Sequence variants of an antibody Fv directed at sulfurtransferase TusB

The target was sulfurtransferase TusB: MMNKSLYLLQSSFSATPAALEKLAQVYGPEDSVVLMGESVLQFQQPFLQRLDRIYVLDTDAEILAGQTSEHMQIISYAEFADLCLNYSRCIRLN

The starting Fv, numbered sequentially along its heavy (H:) and light (L:) chains, was: VH: QVQLVQSGAEVKKPGASVKVSCKASGYTITDYAINWMRQAPGQGLEWMGWIYLQIGKITYADKFQGRVTFTLDTSISTAYMELSRLRSDDTAVYYCARDNPLTGALQYWGQGTLVTVSS VL: DVVMTQSPLSLPVTLGQPASISCRSSQSLLKLLGYNYLHWYLQKPGQSPQLLIYLASNRASGVPDRFSGSGSGTDFTLKISRVEAEDVGVYYCMQTINARSTFGQGTKLEIK

This is the structural model for those sequences.
Amino acid sequence: MMNKSLYLLQSSFSATPAALEKLAQVYGPEDSVVLMGESVLQFQQPFLQRLDRIYVLDTDAEILAGQTSEHMQIISYAEFADLCLNYSRCIRLN
Amino acid sequence: QVQLVQSGAEVKKPGASVKVSCKASGYTITDYAINWMRQAPGQGLEWMGWIYLQIGKITYADKFQGRVTFTLDTSISTAYMELSRLRSDDTAVYYCARDNPLTGALQYWGQGTLVTVSS
Amino acid sequence: DVVMTQSPLSLPVTLGQPASISCRSSQSLLKLLGYNYLHWYLQKPGQSPQLLIYLASNRASGVPDRFSGSGSGTDFTLKISRVEAEDVGVYYCMQTINARSTFGQGTKLEIK
């Protein structure tokens, strides 16, 4: 199994910029990110917009009021659990 | 101190290729996107795309798709831009610049490389 | 592509007087949390561009406070409260939404 990480970004809106800075420092070519909670409001940040795909939990996507992007995939908790199984580790950034 | 130092001026004939280098110091070159821009004489800046090896992605502006290639040599901390099938309207100063991943703003620029395409 | 339109394209100014440069985008640059992904650069004669303003209104490090940026959505303005000789050059706006950047045409500021 390839060595790849799933990053979980779940921070208050005020803490999310610092969490994104950490993500930008550690993110690798085969990694992925899931936005949770208020962190979903940051989906339009240039770093995240550059990724081929970002994941957003369906329960948290409601605060976006229908705003999306082409690379965003909205997932259920069941799909999130399946996603975690495809990665060597899941790392929470806050 | 972050610095980007580019290779020297080049003169090319139409149909040739050019490869401009951009050597980075003061940081790890893979950790940030390197953007490429050009500026024809007396004209404005034109974005050509970026390479961002940490996320494994390269993006080219549509105008240059199929003619431009961005690469990195991490062993010497150097980015390259290669433009093929050169035309006289490719005469320009070519710039590399590092962006801020959270804003996309270009804080650090190379000194520019003049490429002249003439018959 | 997001089209960026600057006006005026040529701006002769008397030393010590204010200057104002407009930049308009074909799409809104305002994102969900109130950030506008619009940046301003100055290219002095014979030099590389330098960052002046990022995210519409934030001065980059070392930029004098006579420079200010304002605007939101599709309309942005760069102001110089008192033009000095060292402010001569070409000013560019640039957008950074959707991972694909574009520049305005440039505004050449000259001392008349």

All structures and binding outcomes described here were predicted computationally, and none was measured.

Upon the L:L33N mutation, the complex with the target was predicted to form far less readily. In CDR-L1, L:Leu33 had rested against target Leu41 and Gln42. The variant could not be placed reliably on the target, so it can only be inferred that the starting design depended on this nonpolar contact.

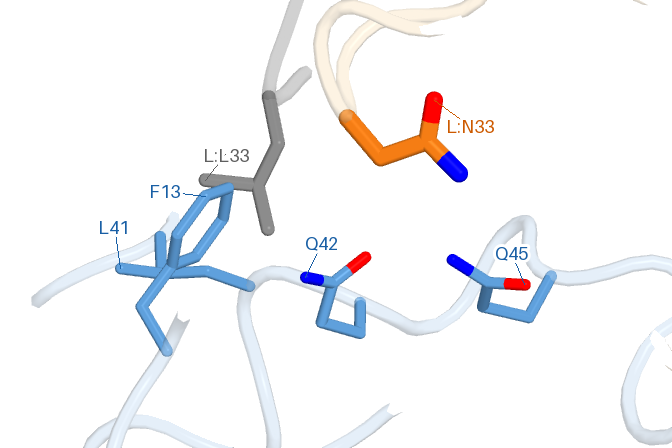
L:L33N is shown near target Phe13, Leu41 and Gln42, with the old side chain in gray, the new one in orange and target residues in blue. The close-ups each come from a single predicted structure, whose polar contacts are dashed; the text follows the consensus of the predictions, so the two can differ.

Within CDR-H2, the H:K57H change greatly decreased the predicted affinity. H:Lys57 had formed a salt bridge with target Asp52 and a hydrogen bond to the backbone of target Arg50. No dependable binding geometry emerged for the variant. Histidine, being shorter and mostly uncharged, was probably ill suited to either interaction.

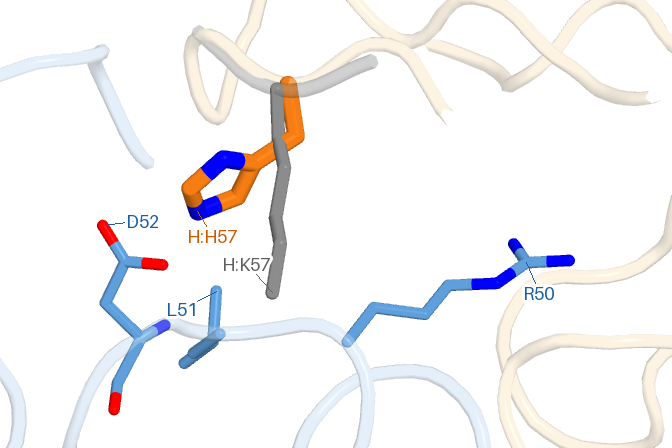
H:K57H is shown with target Arg50, Leu51 and Asp52.

By the model's reckoning, the L:K31Q variant was a stronger binder than the starting design, and it became the baseline. L:Lys31 in CDR-L1 had simply lain against target Gln44. Glutamine kept that contact and added a hydrogen bond to the backbone of the same residue, suggesting that a neutral amide suited this polar, uncharged patch.

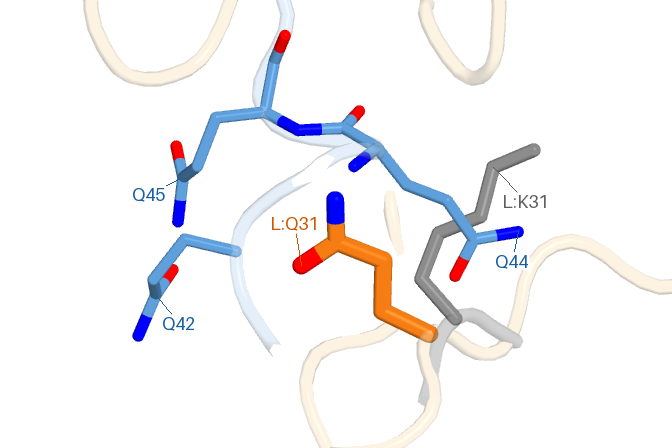
L:K31Q is shown with target Gln42, Gln44 and Gln45.

The modelled interaction between the target and the L:T96E+L:N98K variant benefited, and both CDR-L3 mutations were carried forward. L:Thr96 had only grazed target Pro46, whereas L:Glu96 formed a salt bridge with target Arg50, which was already paired with H:Asp99. L:Asn98 had made no lasting contact, and L:Lys98 merely brushed target Gln49. Elsewhere, L:Gln31 moved its hydrogen bond from the backbone to the side chain of target Gln44, and H:Pro101 lost contact with target Ala24. The new salt bridge was a plausible source of the gain, although the mutations were not tested separately.

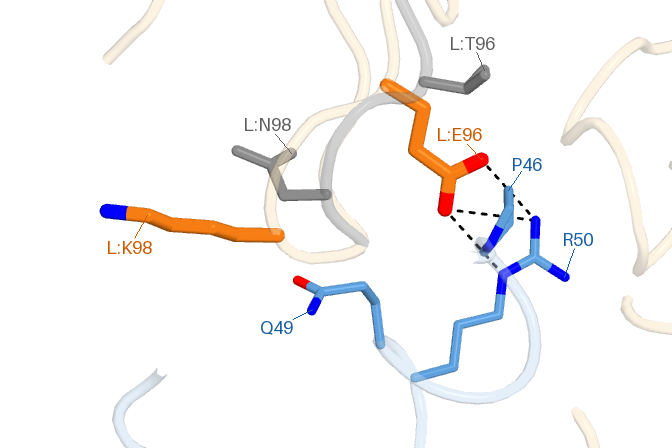
L:T96E+L:N98K is shown with target Pro46, Gln49 and Arg50.

Relative to the baseline, H:I55V gave a roughly equivalent binder in the prediction and was not adopted. H:Ile55 in CDR-H2 sat against target Tyr27, Phe47, Arg50 and Leu51. Valine, one carbon smaller, no longer reached target Arg50, and H:Lys57 lost its hydrogen bond to that residue's backbone. Keeping the hydrophobic contacts appeared to be sufficient.

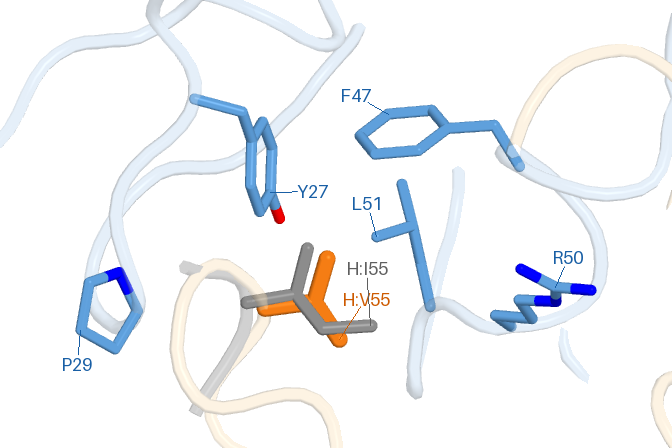
H:I55V is shown with target Tyr27, Phe47, Arg50 and Leu51.

With H:W50A+H:Y52P+H:D99N, the complex was expected to form far less readily, and no reliable arrangement of it was found. All three original residues had engaged target Arg50: H:Trp50 and H:Tyr52 lay against it, the latter also touching target Phe47, and H:Asp99 paired with its charge. Aromatic rings and carboxylates are natural partners for arginine, so their joint removal probably dismantled its binding site. Proline may also have distorted CDR-H2.

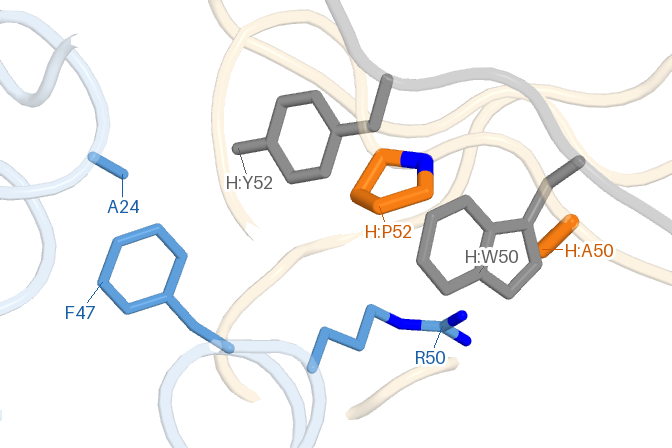
H:W50A and H:Y52P are shown with target Ala24, Phe47 and Arg50.

Within the heavy chain, the H:K57L+H:L102Y+H:G104A changes decreased the computed affinity. H:Leu57 touched target Asp52 but could supply neither the salt bridge nor the hydrogen bond of lysine. In CDR-H3, H:Tyr102 met target Leu20 and Glu21 as leucine had, and H:Ala104 pressed against target Pro46, which glycine had scarcely reached. L:Leu32 gained contact with target Leu64, but L:Glu96 lost its salt bridge to target Arg50. The added packing apparently did not make up for the lost polar interactions.

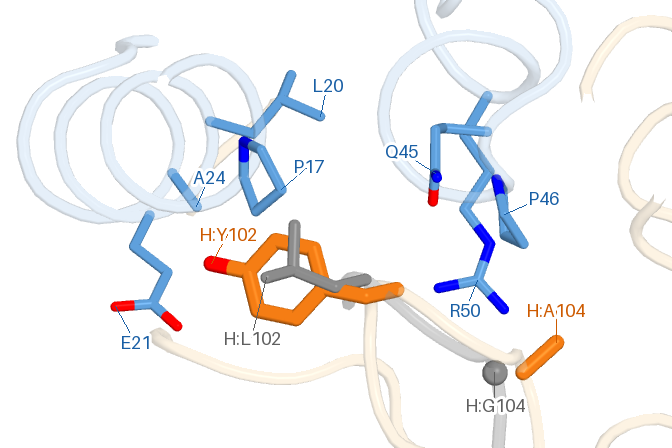
H:L102Y and H:G104A are shown with target Leu20, Glu21, Pro46 and Arg50.

The model judged the H:A33V variant a weaker binder than the baseline. H:Ala33 in CDR-H1 had lain just within reach of target Arg50. Valine made fuller contact, but H:Tyr52 came away from that arginine and H:Pro101 stopped packing against target Phe47. The branched side chain may have crowded a site that was already well filled.

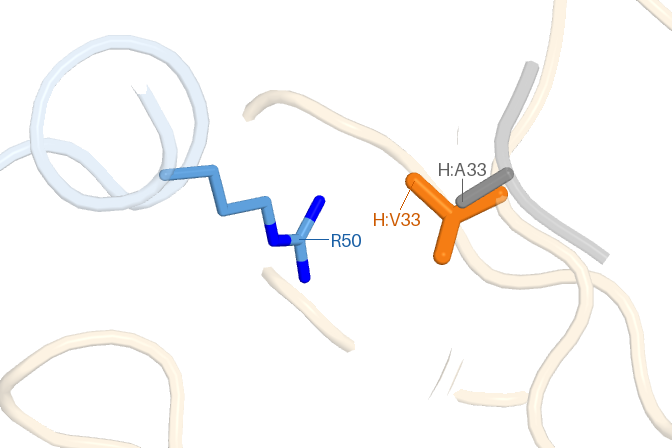
H:A33V is shown with target Arg50.

The predicted interaction between the target and the H:K57D+H:T103F+L:A99W variant suffered severely, and its bound structure was left uncertain. H:K57D put a negative charge where lysine had paired with target Asp52. The other mutations introduced large rings in place of H:Thr103, which had skimmed target Pro46, and L:Ala99, which had abutted target Arg50. Charge repulsion and crowding were both plausible causes.

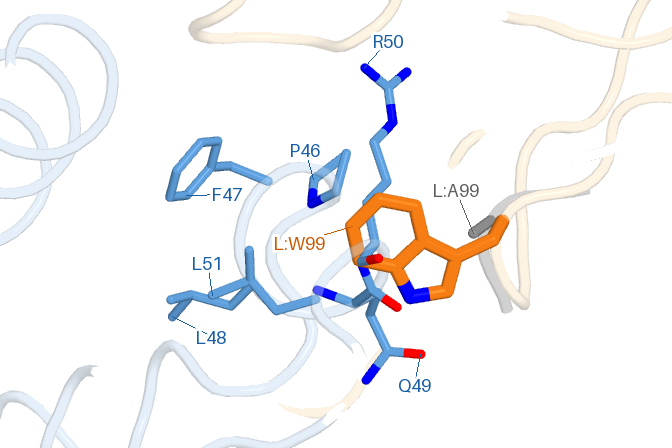
L:A99W is shown with target Pro46 to Leu51, the variant being superimposed on the earlier design's pose.

Compared with the baseline, H:P101Y left the Fv about as good a binder in the model, and proline was retained. Tyrosine at this CDR-H3 position preserved both the packing and the main-chain hydrogen bond with target Phe47. It also reached target Ala24 and bonded through its backbone to target Gln45. The contacts did not explain why these additions brought no gain.

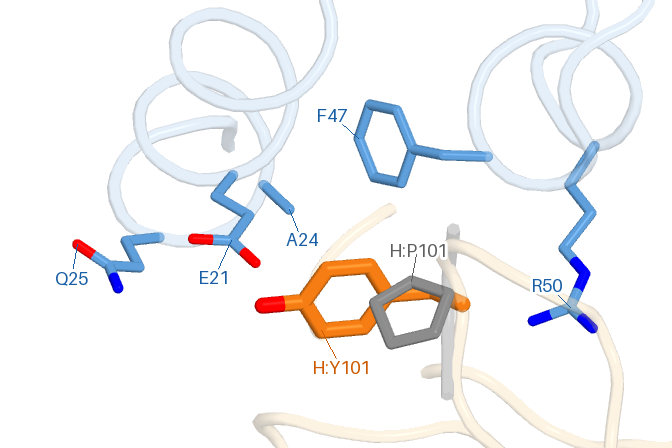
H:P101Y is shown with target Glu21, Ala24, Gln25 and Phe47.

Upon the H:K57R mutation, the complex was predicted to form more readily, and this variant became the baseline. Arginine kept the hydrogen bond to the backbone of target Arg50 and added one to that of target Leu51, while the salt bridge with target Asp52 gave way to simple contact. The gain may have come from the guanidinium group, which can bridge neighboring carbonyls while holding a positive charge near the aspartate.

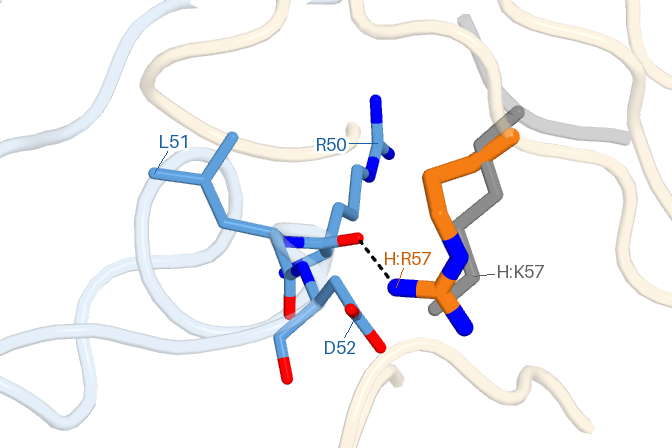
H:K57R is shown with target Arg50, Leu51 and Asp52.

Within the Fv, the H:I55L+H:L102N+L:Y35L changes lowered the expected affinity. H:Leu55 met the same target residues as isoleucine. H:Asn102 exchanged leucine's packing against target Leu20 and Glu21 for side-chain hydrogen bonds to target Glu21 and Gln45. L:Leu35 lost tyrosine's marginal contact with target Gln42, while L:Leu32 gained one with target Gln67. Hydrogen bonds that compete with water may have been a poor trade for nonpolar contact, but no single mutation could be blamed.

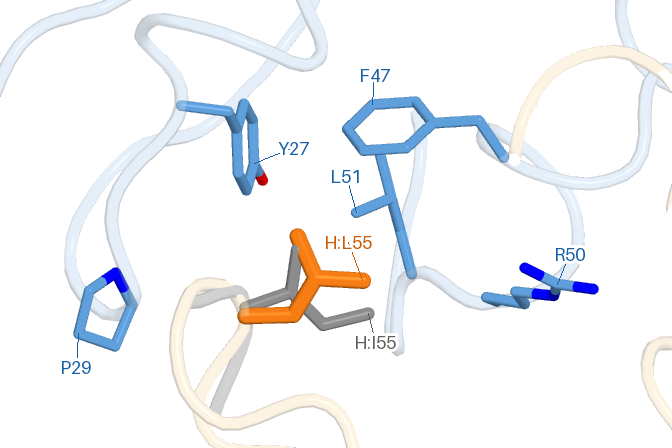
H:I55L is shown with target Tyr27, Phe47, Arg50 and Leu51.

By the model's estimate, the H:Q54K variant bound about as well as the baseline, which was kept. H:Gln54 in CDR-H2 formed hydrogen bonds to the backbone of target Ala24, Gln25 and Tyr27, at the end of a helix. Lysine retained only the bond to target Gln25 but lay along the same residues, and this packing perhaps offset the loss.

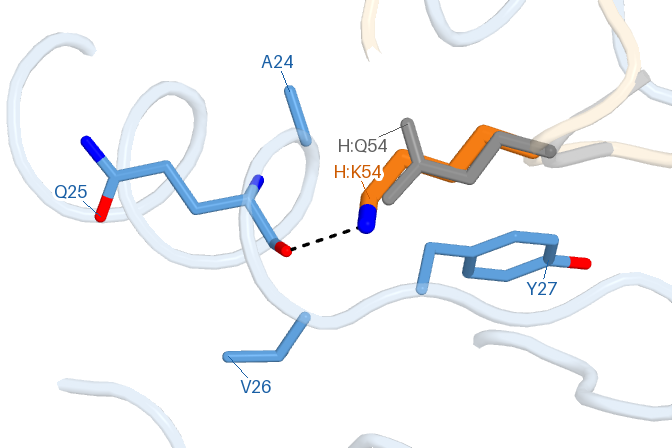
H:Q54K is shown with target Ala24, Gln25, Val26 and Tyr27.

The computed interaction between the target and the H:W50D+L:Q31Y+L:E96Y variant suffered greatly. These mutations removed an aromatic partner (H:Trp50) and an acidic partner (L:Glu96) of target Arg50, together with the amide that bonded to target Gln44. The model settled on no convincing complex, so the new contacts were unknown, but the introduced aspartate evidently did not compensate.

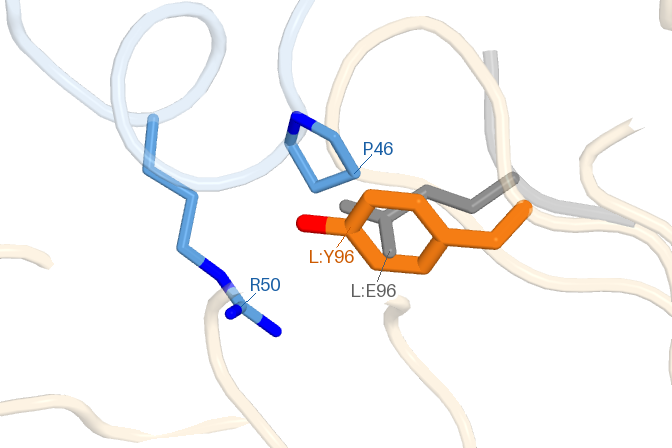
L:E96Y is shown with target Pro46 and Arg50.

Relative to the baseline, L:E96R was predicted to make the Fv a poorer binder. The salt bridge with target Arg50 was replaced by a close approach of two positive charges. Because this mutation was made alone, it supported the inference that an acidic side chain was favored here.

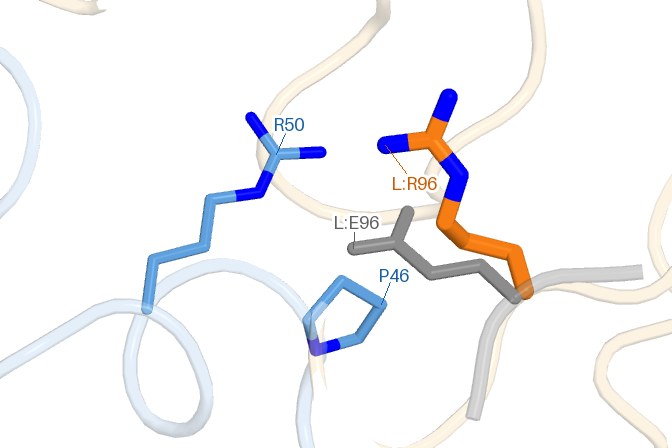
L:E96R is shown with target Pro46 and Arg50.

With L:E96F+L:A99Q, the modelled complex formed less readily. L:Phe96 lay against target Pro46 and Arg50 at the expense of the salt bridge, and L:Gln99 touched the arginine as alanine had. H:Pro101 also lost its packing with target Phe47 and its backbone hydrogen bond to target Gln45. A ring seemed no substitute for the carboxylate, although the larger glutamine may have contributed.

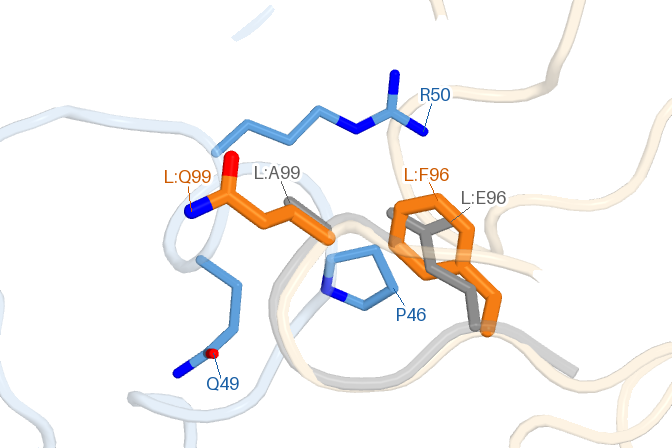
L:E96F+L:A99Q is shown with target Pro46, Gln49 and Arg50.

Within the binder, the H:Y52E+L:L33S changes decreased the predicted affinity. H:Glu52 formed a salt bridge with target Arg50 but gave up tyrosine's packing against that residue and target Phe47. L:Leu33 had covered target Phe13, Leu41 and Gln42, whereas serine rested only on target Gln42 and shared a main-chain hydrogen bond with target Leu41. H:Arg57 gained a salt bridge with target Asp52, and L:Leu32 reached target Leu64 and Gln67. Lost contact with the target's phenylalanines may have outweighed these gains.

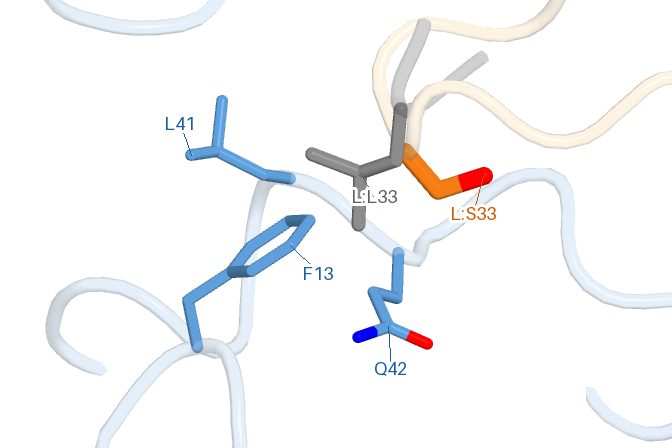
L:L33S is shown with target Phe13, Leu41 and Gln42.

The modelled interaction between the target and the H:I55V+H:P101V+L:L33N variant benefited, and all three mutations were kept. H:Val55 held target Tyr27, Phe47 and Leu51 while releasing target Arg50. H:Val101 preserved the interactions with target Phe47 and reached target Ala24, but lacked the bond to target Gln45. L:Asn33 left target Leu41, stayed against target Phe13 and Gln42, and formed a hydrogen bond to the latter. H:Leu102, L:Leu32 and L:Ala99 gained contacts with target Pro17, Gln67 and Gln49, respectively. Tested alone in earlier backgrounds, H:I55V had been about neutral and L:L33N strongly unfavorable. The effect of the asparagine therefore seemed to depend on the surrounding sequence, in a way the contacts did not fully explain.

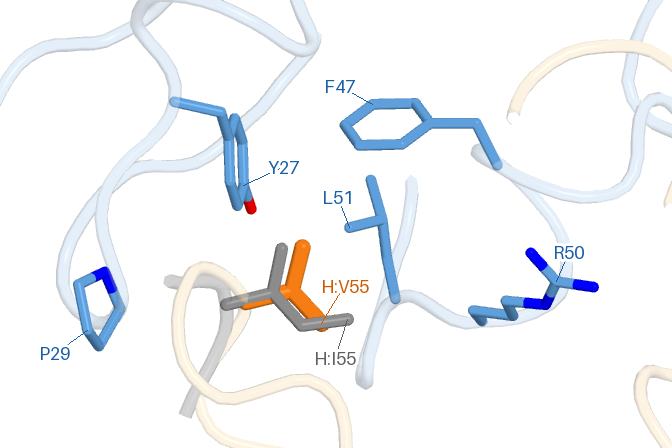
H:I55V is shown with target Tyr27, Pro29, Phe47, Arg50 and Leu51.

This last variant was the best overall. It carried H:I55V+H:K57R+H:P101V+L:K31Q+L:L33N+L:T96E+L:N98K and was predicted to bind far better than the starting design, through a confidently modelled interface. Its sequence was: VH: QVQLVQSGAEVKKPGASVKVSCKASGYTITDYAINWMRQAPGQGLEWMGWIYLQVGRITYADKFQGRVTFTLDTSISTAYMELSRLRSDDTAVYYCARDNVLTGALQYWGQGTLVTVSS VL: DVVMTQSPLSLPVTLGQPASISCRSSQSLLQLNGYNYLHWYLQKPGQSPQLLIYLASNRASGVPDRFSGSGSGTDFTLKISRVEAEDVGVYYCMQEIKARSTFGQGTKLEIK

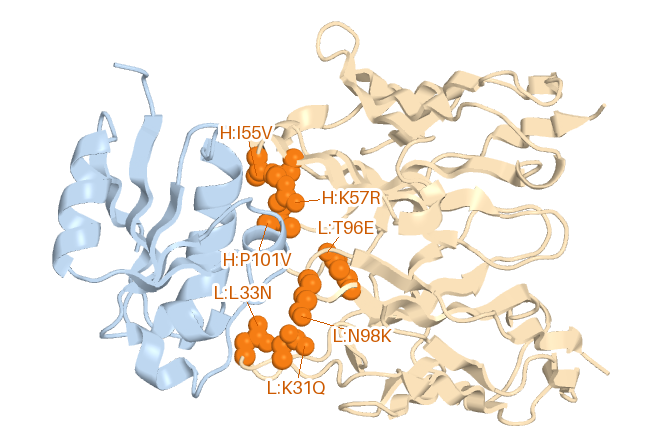
The final complex is shown with the target in pale blue, the Fv in pale orange and side chains that differ from the starting design as orange spheres.

Taken together, the predictions favored a binder that enclosed target Arg50 with aromatic rings (H:Trp50, H:Tyr52) and carboxylates (H:Asp99, L:Glu96), while keeping the neighboring H:Ala33 and L:Ala99 small. The hydrophobic surface of target Ala24, Tyr27, Phe47 and Leu51 was suited by nonpolar side chains such as H:Val55 and H:Val101, with some latitude in size, and H:Leu102 covered the adjoining helix. Exposed target backbone was best met by long hydrogen-bond donors, namely H:Gln54 and, beside target Asp52, the positively charged H:Arg57. Target Gln44 favored the amide of L:Gln31, whereas L:Asn33 at target Gln42 succeeded only in combination. The predictions disfavored stripping target Arg50 of its partners, placing bulk or positive charge against it, putting a short, neutral or acidic residue at heavy-chain position 57, and, in most variants, trading established nonpolar packing for polar contacts.